The target is a Zn(2)-C6 fungal-type domain-containing protein from Bipolaris.

Target sequence: MPLRCPAGALPEAYRLICLRSLRCFARGLFRVDYSFGSEGSKKCNYCTQQKEKCSPVPEYVKEEFAAFVAAMDLLAAADASDEPEEHRPLARRMVEDAALVLVRRVQVTRSQEKELSVVGLLAASHQVLVEIRDGLRRLEGRVAAMESVVLASGKGPVPRPGGAAEEEEEEESMVSWSESDRRSLGPGSAEGSESEV

Starting nanobody (VHH), numbered sequentially along the chain: QVQLVESGGGLVQPGGSLRLSCVDSRSTFNPLAYNWYRQAPGKERELVAALGWGGSTKYADSVKGRFTISRDNAKNTVYLQMRDLKPEDTAVYYCNLIFLGDDYKTPWGQGTQVTVSS

All structures described here are computed, and every statement about binding rests on a prediction of interface quality, not on a measurement.

## Candidate 1: positions 100 and 102

With L100→F + D102→V in CDR3, predicted binding is unchanged from the starting design, which serves as the reference. Phenylalanine rests against the same hydrophobic target residues as leucine: F25, F30 and L75. Valine gives up the aspartate's salt bridge to target R31 and finds no lasting partner. Either both substitutions matter little or their effects cancel. Neither is kept.

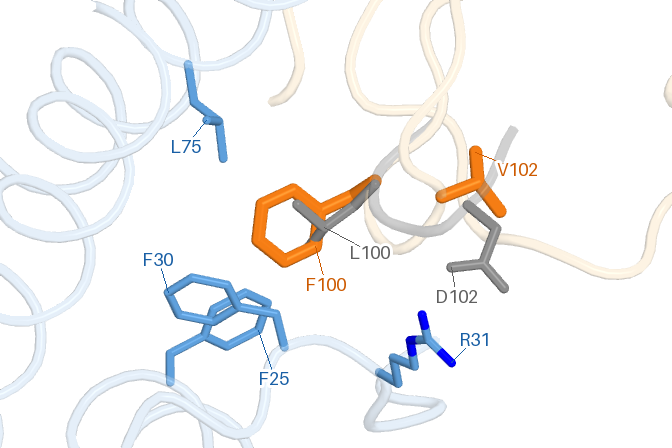
L100→F + D102→V beside target F25, F30, R31 and L75, with old side chains in gray, new ones in orange and target residues in blue. Throughout, dashed lines are the polar contacts of just the one model drawn; the discussion ignores those that don't recur across predictions.

## Candidate 2: positions 32 and 100

L32→I + L100→A is predicted to bind better. In CDR1, isoleucine preserves the leucine's contacts with M72, L75 and A76 on a target helix. In CDR3, alanine loses target F25 and L75 but stays against F30, and its backbone forms a hydrogen bond to target R92. A smaller side chain may let the loop settle differently, although the gain cannot be assigned to either substitution. Both enter the reference.

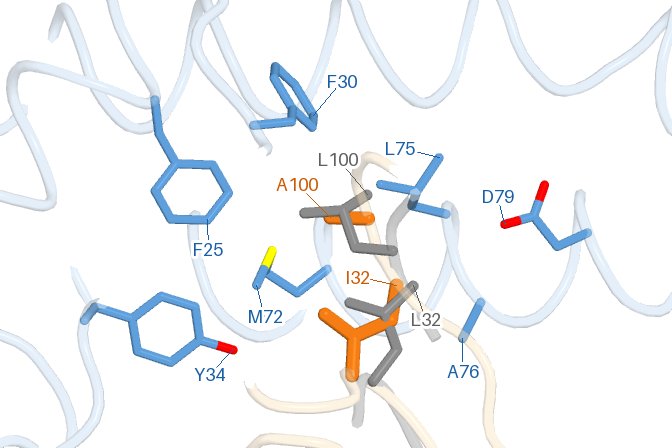
L32→I + L100→A, shown with target F25, F30, M72, L75 and A76.

## Candidate 3: positions 30 and 32

Predicted affinity is lower for N30→G + I32→P, both in CDR1. Asparagine lay against target Y34 and S35, whereas glycine only grazes that loop. Proline loses the isoleucine's hold on target M72, L75 and A76, and binder A100 leaves target F30. Binder P31 gains contact with target Y34 and S35, including a backbone hydrogen bond to Y34, but this apparently does not make up for the lost packing. The reference stands.

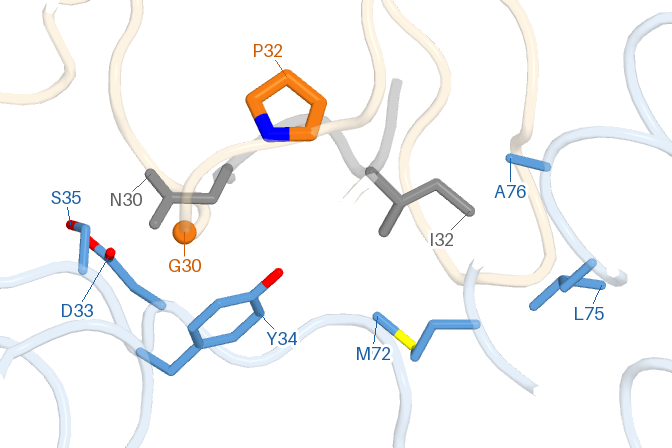
N30→G + I32→P near target D33, Y34, S35, M72, L75 and A76.

## Candidate 4: positions 32 and 102

I32→V + D102→Y is predicted to diminish binding. Valine, one carbon smaller than isoleucine, still reaches target M72 and A76 but no longer L75. In the reference, binder D102 only brushes target R88 and R92, and tyrosine does no more than brush R92. Less complete hydrophobic packing at position 32 is a plausible cause, though the tyrosine may contribute. Both substitutions are dropped.

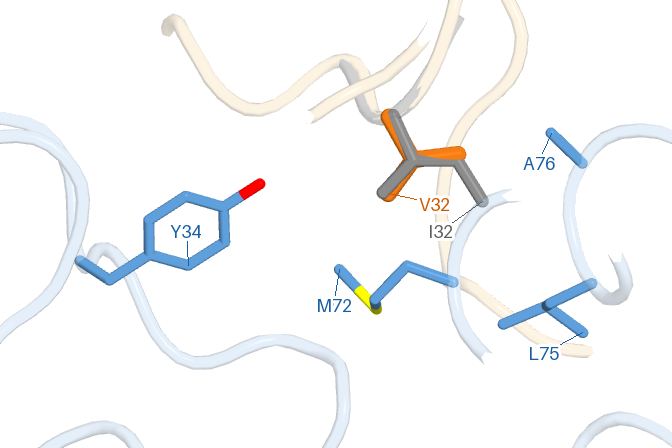
I32→V with target Y34, M72, L75 and A76.

## Candidate 5: positions 52 and 103

G52→K + D103→Y leaves predicted binding essentially unchanged. In CDR2, lysine lies against target D73, which glycine scarcely met, but forms no salt bridge. In CDR3, tyrosine rests on target P84 and R88, where aspartate had only a glancing contact with R88. Binder N30 also gains a hydrogen bond to target S35. The added contacts bring no clear benefit, and the reference is retained.

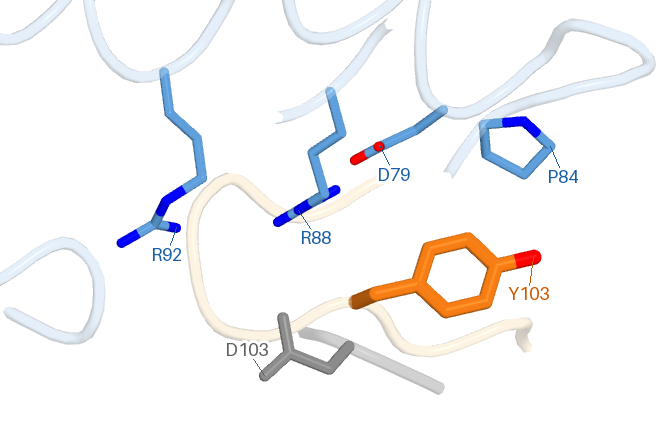
D103→Y among target D79, P84, R88 and R92.

## Candidate 6: positions 52 and 53

Predicted binding is improved by G52→L + W53→F in CDR2. Leucine makes firm contact with target D73. Phenylalanine occupies the tryptophan's hydrophobic site among target L16, I17, Y34, F68, V69 and M72, giving up the contact with F65 and the hydrogen bond to Y34. Meanwhile, binder N30 gains a hydrogen bond to target S35, and the backbone of binder P31 gains one to Y34.

The smaller ring may allow CDR1 to sit better against this target loop, but the pair does not reveal which substitution is responsible. This candidate becomes the reference.

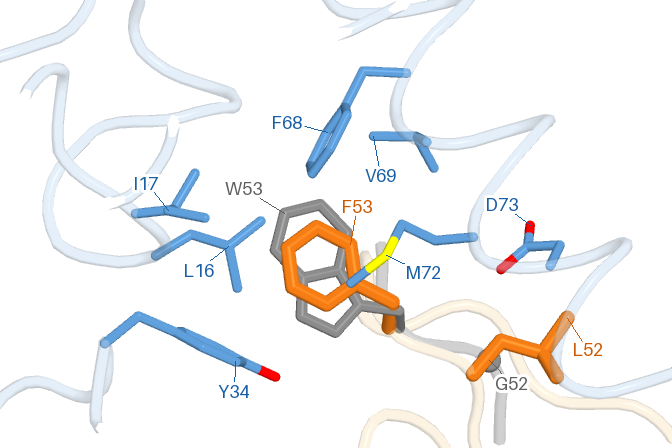
G52→L + W53→F with target L16, I17, Y34, F68, V69, M72 and D73.

## Candidate 7: position 52

For L52→R, predicted affinity is about the same. Like leucine, arginine lies against target D73, and despite their opposite charges no salt bridge appears. The backbone of binder A100 gains a hydrogen bond to target R88, without evident benefit. Position 52 seems to contribute through packing more than through charge. Leucine stays.

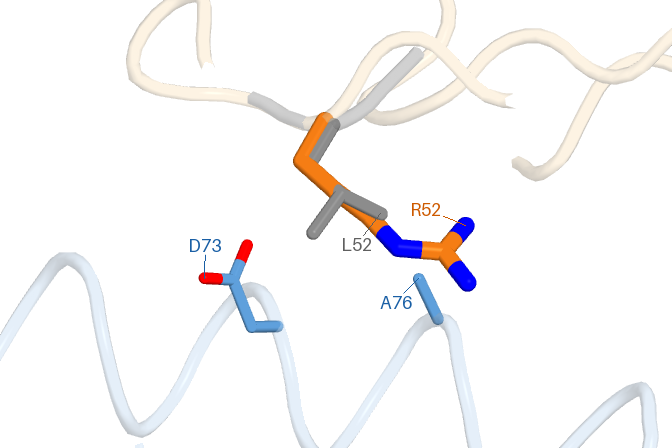
L52→R beside target D73 and A76.

## Candidate 8: position 52

L52→V is predicted to bind worse. Valine still touches target D73, so the contacts do not explain the decline. It is shorter than leucine or arginine and branches at the β-carbon, next to the backbone, which may suit this part of CDR2 poorly. The reference keeps L52.

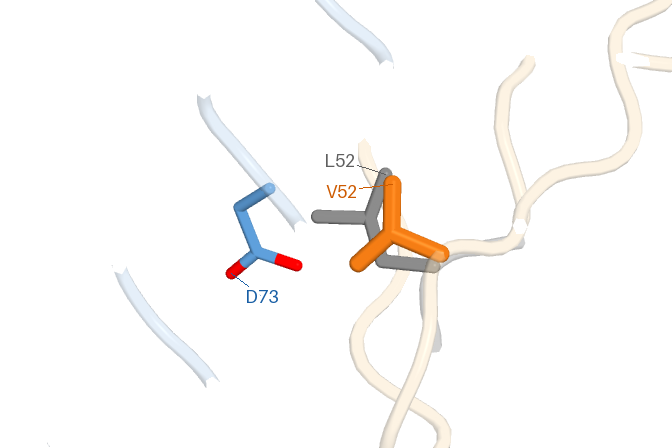
L52→V next to target D73.

## Candidate 9: positions 30 and 100

With N30→H + A100→E, predicted binding is greatly reduced. The complex cannot be modelled with confidence, so the new side chains have no reliable contacts. In the reference, N30 hydrogen-bonds to target S35 and lies against Y34, while A100 touches target F30 and bonds to R92 through its backbone. Histidine may be too bulky for the first site, or a carboxylate unwelcome beside the aromatic ring at the second. Neither is carried forward.

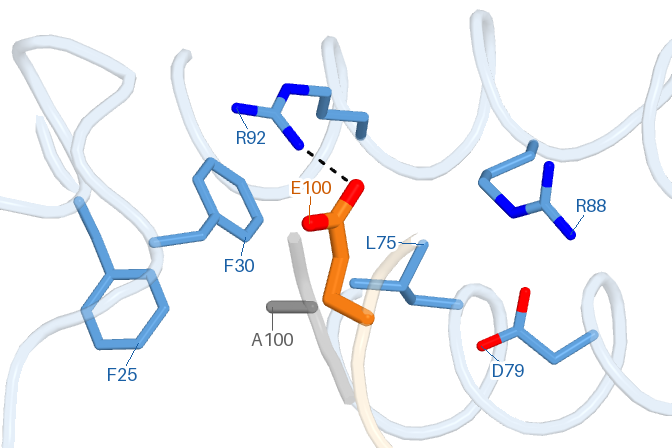
A100→E with target F25, F30, L75, D79, R88 and R92.

## Candidate 10: positions 32 and 100

I32→L + A100→G lowers predicted affinity. Leucine keeps target M72 and L75 but exchanges A76 for F25. Glycine retains the backbone hydrogen bond to target R92, yet without a methyl group it loses the contact with target F30. Binder F29 picks up target D33, which does not rescue the candidate. Lost packing and a more flexible CDR3 could both contribute, as could the altered fit at position 32. The reference is unaltered.

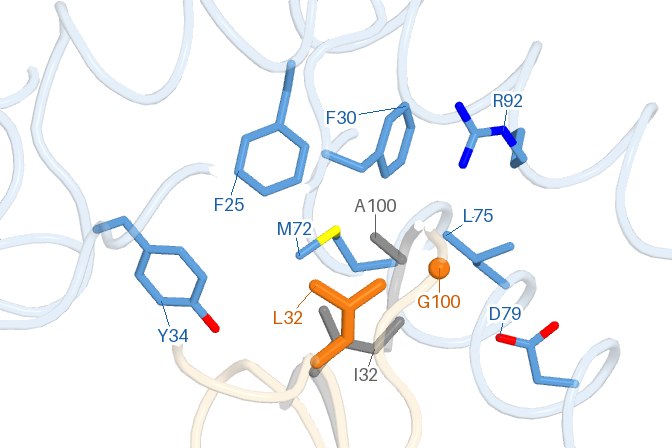
I32→L + A100→G near target F25, F30, M72, L75 and R92.

## Candidate 11: positions 30 and 100

N30→Y + A100→K is predicted to bind far worse. Tyrosine remains against target Y34 and S35 but lacks the asparagine's hydrogen bond to S35. Lysine touches target F30 but loses the backbone bond to R92, and binder D103 comes close to the similarly charged target E85. Larger side chains at these positions may disturb the placement of both loops, though their shares cannot be separated. The pair is discarded.

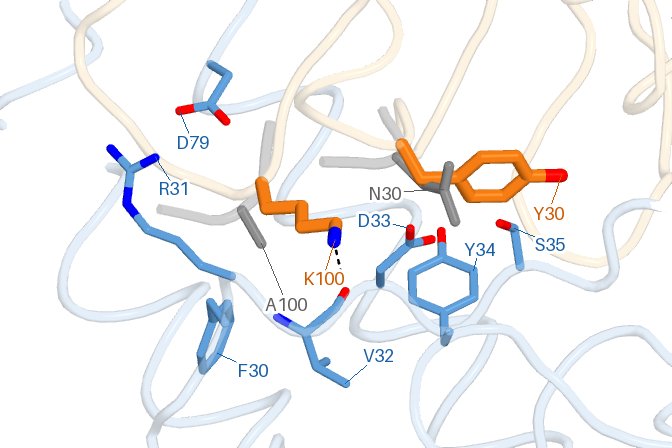
N30→Y + A100→K along target F30, R31, V32, D33, Y34 and S35.

## Candidate 12: positions 52 and 104

Predicted binding is reduced with L52→I + Y104→R. Isoleucine meets target D73 as leucine does, and at position 104 in CDR3 neither tyrosine nor arginine holds a persistent target contact. The contacts therefore offer no explanation. Isoleucine shares valine's β-branch, consistent with that shape being unfavorable at position 52, but an effect of the arginine cannot be excluded. Neither substitution is kept.

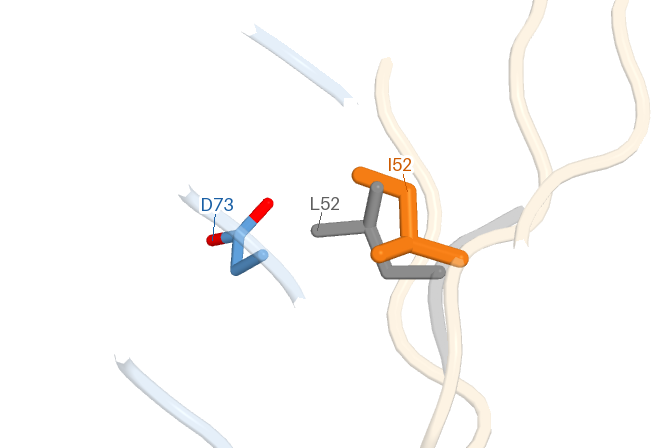
L52→I against target D73.

## Candidate 13: positions 28 and 29

T28→P + F29→P in CDR1 makes no appreciable difference to predicted binding. The threonine's faint contact with target D33 disappears, and the phenylalanine's packing against target R31 dwindles to a light touch. The backbone of binder A100 gains a hydrogen bond to target R88. Tolerance of consecutive prolines suggests that these side chains carry little of the interface. The reference remains in place.

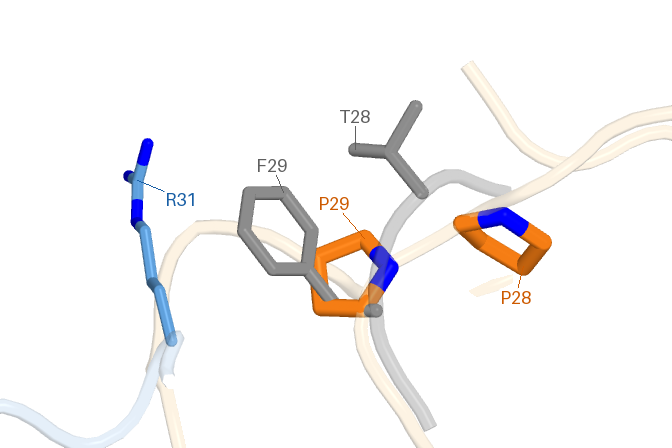
T28→P + F29→P near target R31.

## Candidate 14: position 100

A100→N is predicted to diminish binding. Asparagine still lies against target F30 and adds a hydrogen bond to its backbone, but the binder's backbone bond to target R92 is lost. Because the substitution is made alone, it shows that alanine is preferred to asparagine here. The cost of removing water from a polar amide near a hydrophobic surface may outweigh the new bond. Alanine is retained.

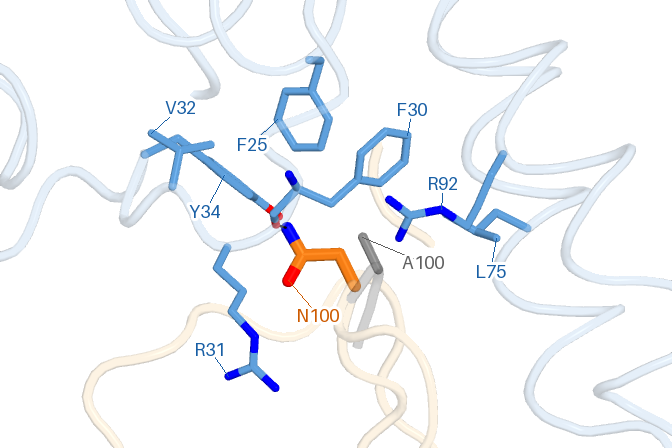
A100→N with target F25, F30, L75 and R92.

## Candidate 15: position 30

N30→S is predicted to boost binding. Asparagine rested on target Y34 and S35, with a hydrogen bond to S35. Serine keeps that bond, adds hydrogen bonds to target D33 and to the backbone of Y34 and S35, and lies against D33 and Y34. Its own backbone also pairs with that of target V32. Elsewhere, binder F29 gains contact with V32, and the backbone of binder A100 bonds to target R88.

The short hydroxyl side chain probably lets CDR1 approach the target loop closely while still supplying hydrogen bonds, a combination that glycine and the larger residues lack. S30 joins the reference.

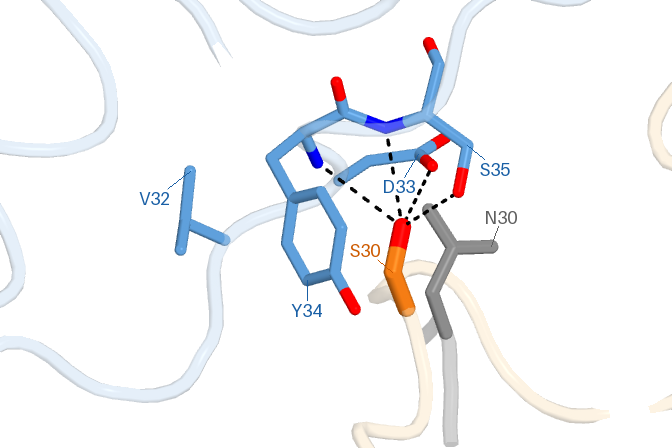
N30→S beside target V32, D33, Y34 and S35.

## Candidate 16: positions 100 and 104

A100→K + Y104→N is predicted to bind worse. Lysine makes no stable target contact, losing the alanine's packing on F30 and backbone bond to R88. In this reference Y104 lies against target E85 and R88, and asparagine keeps only R88. The backbone bonds from binder F99 and G101 to R88 also vanish, as does the salt bridge from binder D102 to target R92. CDR3 appears to loosen as a whole, perhaps because lysine is poorly placed near these arginines, although the loss of tyrosine may share the blame. Both are rejected.

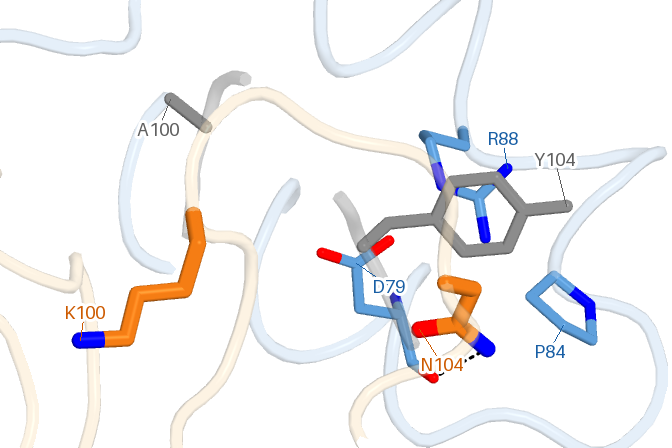
A100→K + Y104→N near target D79, P84 and R88, with the old binder laid onto the new pose.

## What the predictions favor

The best design is candidate 15, which carries N30→S + L32→I + G52→L + W53→F + L100→A. Its interface is modelled with confidence, and it is predicted to bind far better than the starting nanobody.

Final sequence: QVQLVESGGGLVQPGGSLRLSCVDSRSTFSPIAYNWYRQAPGKERELVAALLFGGSTKYADSVKGRFTISRDNAKNTVYLQMRDLKPEDTAVYYCNLIFAGDDYKTPWGQGTQVTVSS

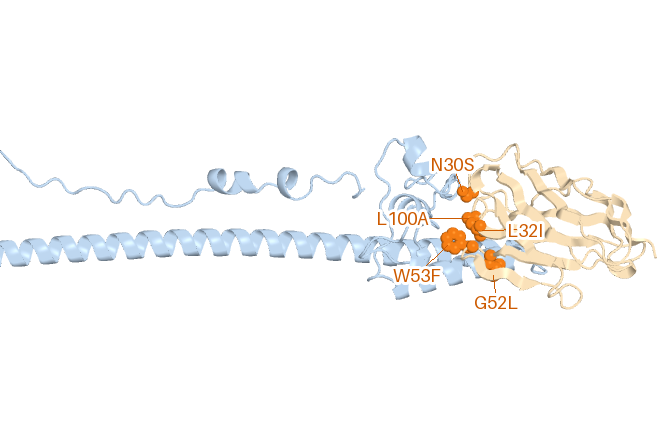
The whole final complex, with the target in pale blue, the binder in pale orange and side chains that differ from the start as orange spheres.

The predictions favor a hydrophobic center flanked by hydrogen bonds. Binder F53 fills the site formed by target L16, I17, Y34, F68, V69 and M72, while I32 covers target M72, L75 and A76. Phenylalanine and isoleucine are the favored residues here, though each arrived with a partner substitution. Position 52, against target D73, accepts leucine or arginine.

On one flank, the target loop from V32 to S35 favors a small hydrogen-bonding residue at binder position 30, and serine is the only gain traced to a single substitution. The backbone of binder P31 and framework N73 extend this network to target Y34 and F36, respectively. On the other flank, alanine at position 100 touches target F30, while the backbone of binder residues 99 to 101 engages target R88 and R92. Binder D102 pairs with R92, I98 rests on target A76 and D79, and Y104 lies against target E85 and R88.

The predictions argue most directly against valine at position 52 and asparagine at 100. Paired substitutions also caution against isoleucine at 52, glycine or bulky rings at 30, valine or proline at 32, and glycine or charged side chains at 100. Throughout, an added contact is no guarantee of higher predicted affinity, and a side chain's fit appears to matter more than its size alone.